# Designing a minibinder against restriction endonuclease subunit S

The target is a bacterial restriction endonuclease subunit S, possibly a single domain of it.

Target sequence: MFGNPVSNNKGWNTLPIKDVAPESPSIEKQTGKVWILNLDMIESNTGKVVEKVFENDSNLLSVAPFDEGNVLYSKLRPYLNKVVIPDGKGYATTELVPLRPNQELLNLTFFSHLLRGDDFVTYANSISTGTKMPRMPLNDLRKFQCILPPIEKQNEFEEIAHQADKS

Starting binder: GLKELVMMGVIRYLQEQGYSLDQIVLLFDFFVAMTENEIQDAKDAEDQMSEEEWQKEIRELKELLEALKIGYYIVKAMAEEEERRENQ

All structures here are computed, as is every judgment that a change strengthens, weakens or preserves binding; nothing was measured.

1. The first candidate carries M34L and D41E, both in binder helix 2. M34 rests against target T94, and D41 forms salt bridges with target K75 and R135. Predicted affinity falls, so the starting design remains the parent sequence. L34 moves to target L138, while E41 keeps only the K75 bridge. The longer acid may fit less well between the two positive charges, though either mutation could be responsible.

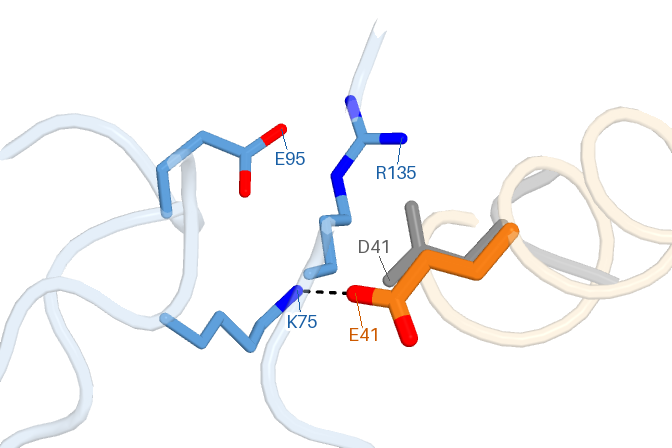
D41E with target K75, E95 and R135; in the close-ups, old side chains are gray, new ones orange and target residues blue. Dashes in these pictures mark polar contacts in a single prediction; the text follows the consensus of the predictions, so the two can differ.

2. E36D and A45V alter helix 2 residues that only graze the target, E36 at S62 and A45 at T129 and G130. The predicted effect is negative, and both are dropped. V45 packs against target T129, but D36 has no steady partner. Contacts are gained and lost elsewhere along the helix, leaving no clear cause.

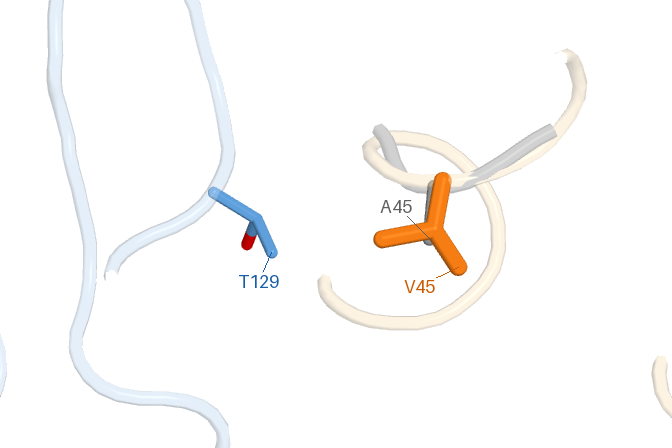
A45V beside target T129, with the old binder laid onto the new pose.

3. M34N, E36Y and D41G replace the binder's contacts with target T94, S62 and the K75/R135 pair, respectively. The combination is predicted to be severely damaging and is discarded. No reliable complex emerges. Glycine cannot form the salt bridges and tends to destabilize helices, a plausible contribution among three simultaneous changes.

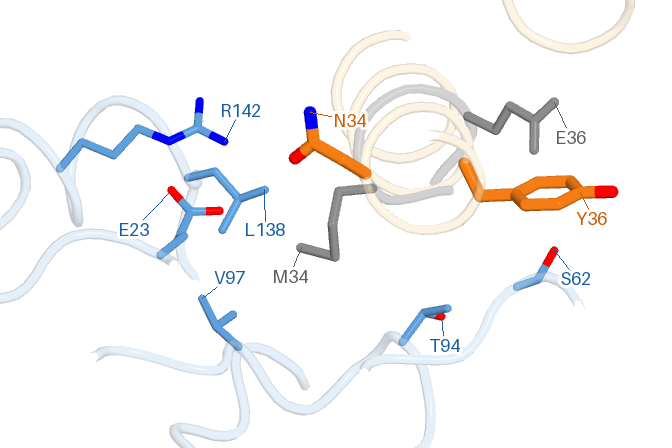
M34N and E36Y with target E23, S62, T94, V97, L138 and R142.

4. N37W replaces a helix 2 residue that hydrogen-bonds to target K75 and T94. It comes with E57K and Y72F, at helix 3 positions with no steady target contact. Predicted affinity rises, and this candidate becomes the parent sequence. The binder shifts, with W37 lying against target E95, L96, V97 and L138 and F72 against target L61, while K57 makes no lasting contact. Added nonpolar burial probably helps, but no single mutation can be credited.

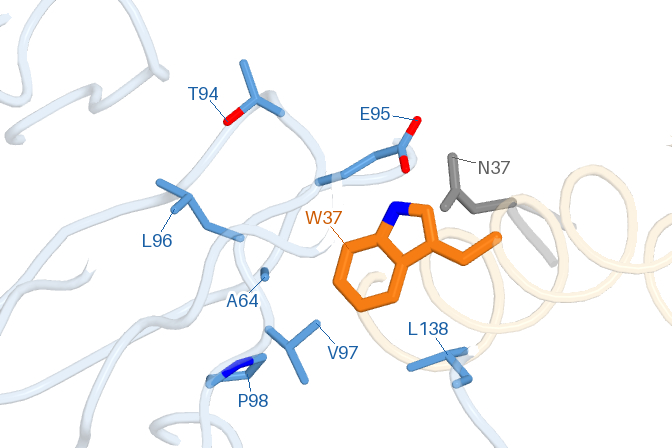
N37W with target residues including E95, L96, V97 and L138.

5. This candidate combines L26W and W37L. In helix 2, L26 touches target I27, E28, K29, P65 and Y91, while W37 covers the target's E95–V97 stretch and L138. Predicted affinity falls sharply, and the parent sequence stands. W26 retains only P65 and Y91, and L37 reaches only T94. Both nonpolar replacements cover less of the target, suggesting that shape matters more here than hydrophobicity alone.

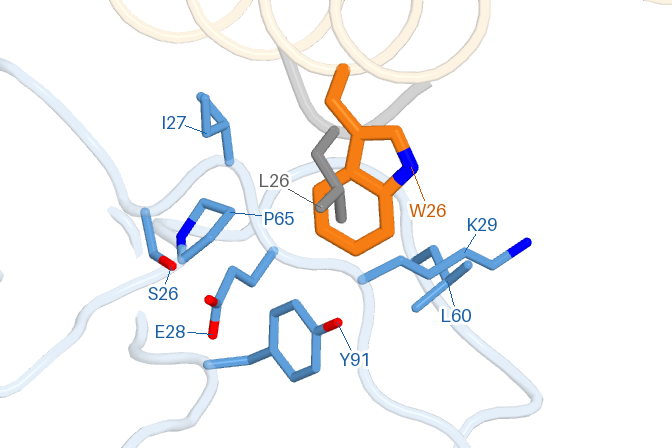
L26W with target residues including I27, E28, K29, P65 and Y91.

6. D29R and D47E come next. D29, in helix 2, touches target L61 and hydrogen-bonds to the backbone of target S62 and V63; D47 has no steady partner. The pair is predicted to be advantageous and joins the parent sequence. R29 forms a salt bridge with target D57, bonds to the target's L60 backbone and packs against its V63 and Y91. Since E47 still makes no steady contact, arginine's reach and charge are the likelier explanation.

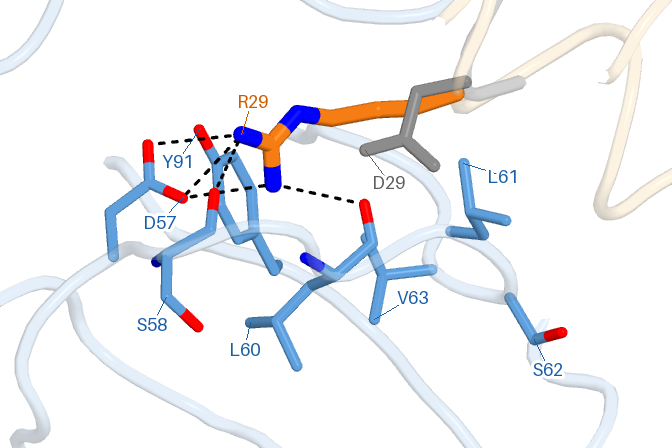
D29R with target residues including D57, L60, V63 and Y91.

7. W37H and F72S replace two aromatic residues, W37 on target E95–V97 and F72 on target N59 and L61. The predicted effect is strongly negative, and neither is kept. H37 hydrogen-bonds to target K75, S72 loses contact, and the binder shifts, loosening contacts around its D22 and L26. Giving up two packing sites at once may be the cause.

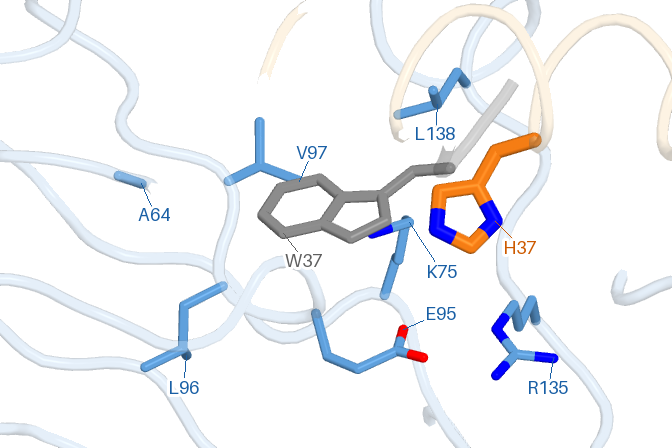
W37H with target residues including K75, E95, L96 and V97.

8. E38I and Q48N both lie in helix 2, where E38 forms a salt bridge with target R142 and Q48 brushes target T129. Predicted affinity falls a long way, leaving the parent sequence unchanged. I38 only skims target L138, and N48 has no steady partner. The lost charge pair is the more likely cause, since Q48 made so little contact.

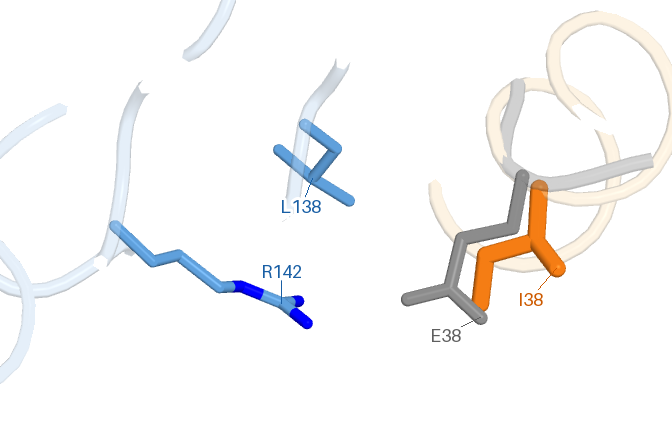
E38I with target L138 and R142.

9. This candidate carries F30D, F72T and K76A. F30, in helix 2, sits against target E23, P25 and P98. In helix 3, F72 touches target N59 and L61, and K76 bonds to the target's S58 backbone. The set is predicted to be highly damaging and is rejected. The model cannot place the binder with confidence. Aspartate would put a charge against two prolines and near an acid, although the other losses may also count.

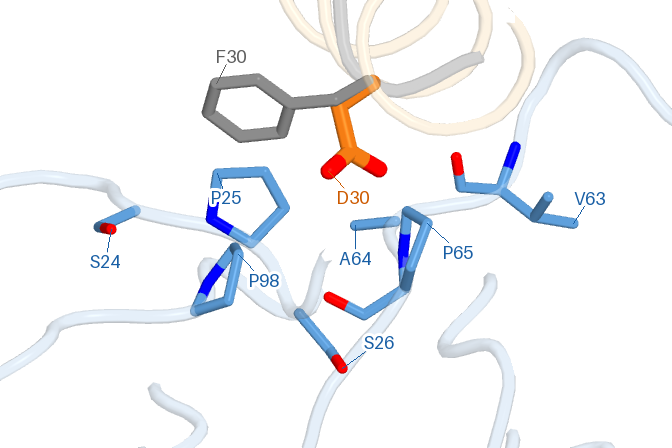
F30D with target residues including P25 and P98, the variant laid onto the earlier design's pose.

10. Y19K changes a binder loop residue resting on target I27, and L26K changes one touching target I27, E28, P65 and Y91. The pair is predicted to be tolerated, with no clear gain, so the parent sequence stays. Both lysines pack on I27, presumably through their hydrocarbon stems. Position 26 loses its other contacts and binder D22 loses its bridge to target K29, suggesting some leeway at this end of the interface.

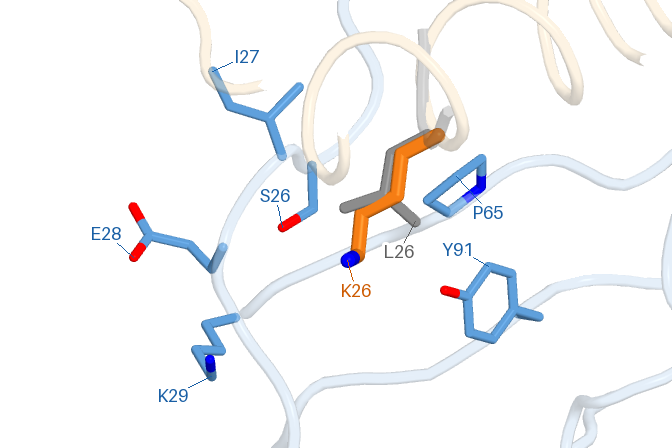
L26K with target residues including I27, E28, P65 and Y91.

11. F30L accompanies D41V. F30 lies on target E23, P25 and P98, while D41 now pairs with target K75, touches P137 and bonds to the L138 backbone. Predicted affinity falls steeply, and the candidate is set aside. Its binding position is unresolved. Leucine lacks the flat ring that suits proline packing, and valine cannot make aspartate's polar bonds, so either could be at fault.

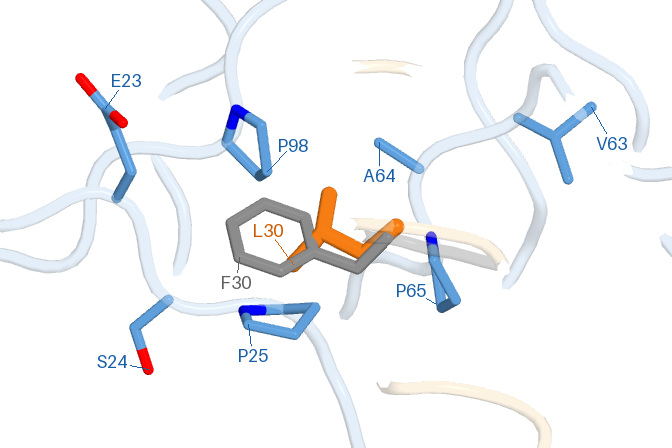
F30L with target residues including E23, P25 and P98, the variant laid onto the earlier design's pose.

12. Q23E, F30M and E36A alter three helix 2 contacts: Q23 with target I27, F30 with target E23, P25 and P98, and E36's hydrogen bond to target S62. The predicted effect is very negative, and none is carried forward. Again, no dependable complex forms. This recurs with every F30 replacement so far, hinting that the ring matters, though it is never changed alone.

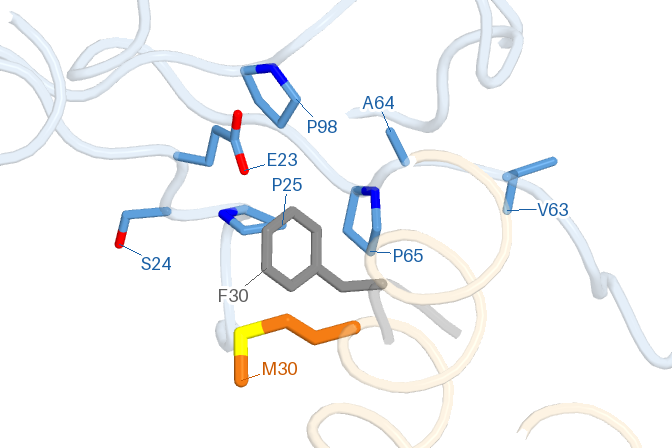
F30M with target residues including E23, P25 and P98.

13. Q23P, L26F and A33Y also fall in helix 2. Q23 touches target I27, L26 spans target I27, E28, P65 and Y91, and A33 sits against target S62 and V63. Predicted affinity falls drastically, so the parent sequence is retained. No trustworthy pose is found. Proline may disrupt the helix, and tyrosine may be too large for the space alanine occupies.

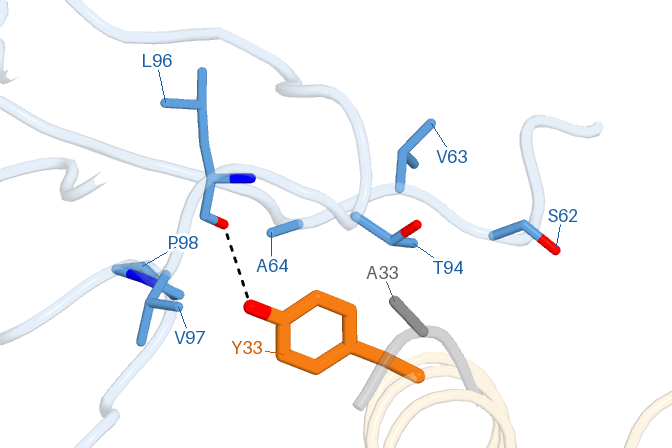
A33Y with target residues including S62, V63 and A64.

14. This candidate has L26H, E36T and D44E. L26 touches target I27, E28, P65 and Y91; E36 bonds to target S62; and D44 lies on target T129 and G130 while pairing with R135. Together they are predicted to be very damaging and are dropped. H26 keeps most of the packing and bonds to the target's E28 backbone, E44 keeps the R135 bridge, and T36 only grazes S62. Losing the S62 bond and some packing near target P137 and L138 may contribute, but hardly explains so large a fall.

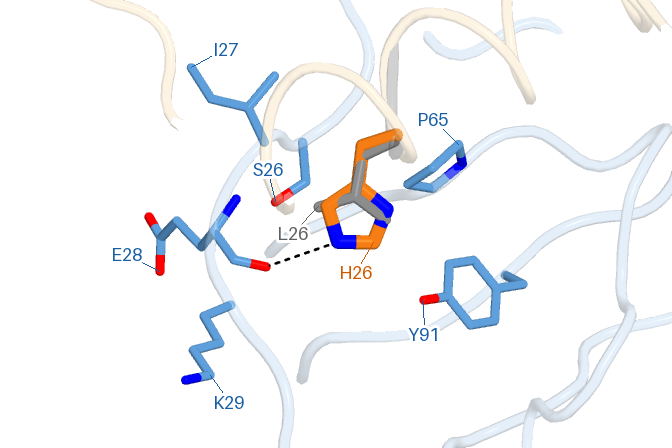
L26H with target residues including I27, E28, P65 and Y91.

15. L26Q is paired with W37N, which restores the starting residue. L26 contacts target I27, E28, P65 and Y91, and W37 covers target E95–V97. The predicted effect is positive, making this the new parent sequence. Q26 keeps most of leucine's packing and hydrogen-bonds to the target's E28 backbone and Y91, with binder R29 now bonding to Y91 too. N37 bonds to target K75 and the T94 backbone. Well-placed polar bonds apparently outweigh the lost ring, though the two mutations' shares are unknown.

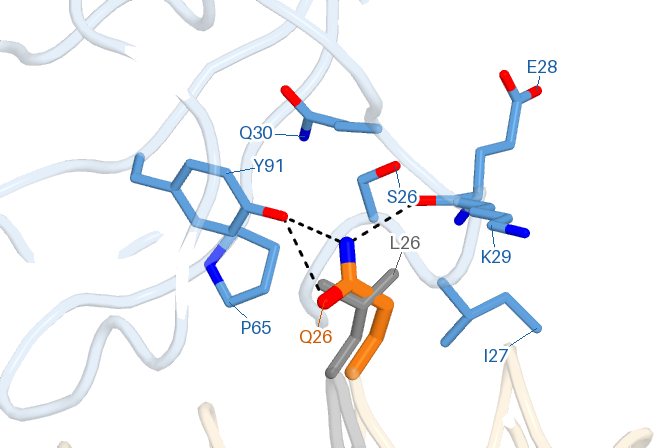
L26Q with target residues including I27, E28, P65 and Y91.

16. E36Y, E38P and F72L change the binder's hydrogen bond to target S62, its contacts with target L138 and R142, and its packing on target N59 and L61, respectively. Predicted affinity falls heavily, and the parent sequence stands. Y36 keeps the S62 bond, but P38 loses contact and L72 only brushes L61. The missing salt bridge, a proline within helix 2 and the weaker packing could each contribute.

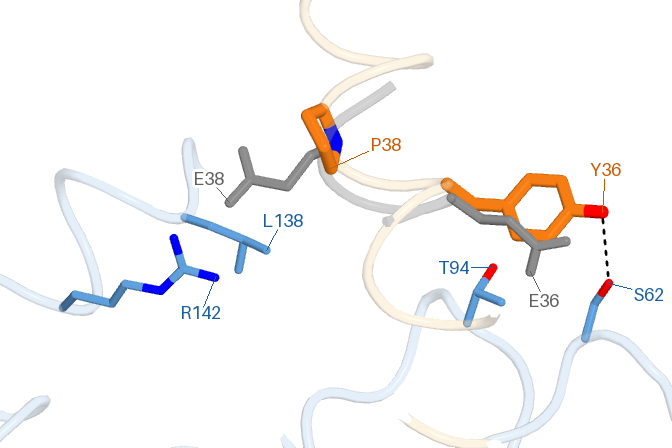
E36Y and E38P with target S62, T94, L138 and R142.

The best design is candidate 15, which differs from the start by L26Q, D29R, D47E, E57K and Y72F. Its predicted affinity is far higher, and its interface is modelled with confidence.

Final binder: GLKELVMMGVIRYLQEQGYSLDQIVQLFRFFVAMTENEIQDAKDAEEQMSEEEWQKKIRELKELLEALKIGFYIVKAMAEEEERRENQ

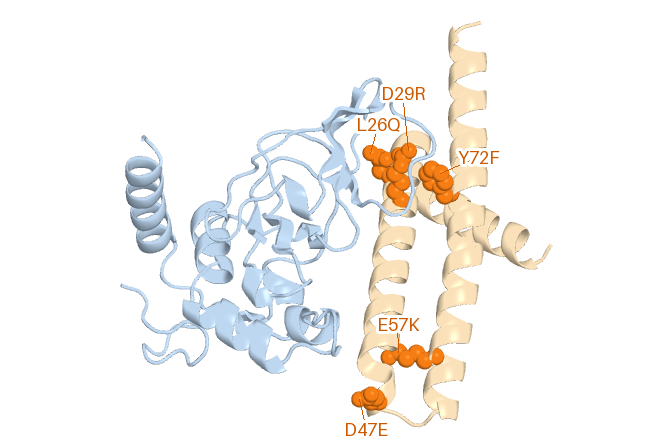
The final complex, with the target pale blue, the binder pale orange and side chains that differ from the start as orange spheres.

The predictions favor an interface carried by binder helix 2, with support from helix 3. Because mutations always come in groups, each preference is an inference. The favored packing uses phenylalanine at binder position 30 against target P25 and P98, another at 72 against target N59 and L61, and a small residue at 33. Long polar side chains suit the region around target Y91: glutamine at binder position 26, and arginine at 29, which also reaches target D57. Position 37 can work through either asparagine's hydrogen bonds or tryptophan's packing, with asparagine in the best design.

The predictions also favor acids at binder positions 38, 41 and 44, facing target R142, K75 and R135, respectively, and glutamate at 36 for target S62. They argue against replacing F30 or F72, removing those acids, placing large aromatic rings at 26 or 33, and introducing proline into helix 2.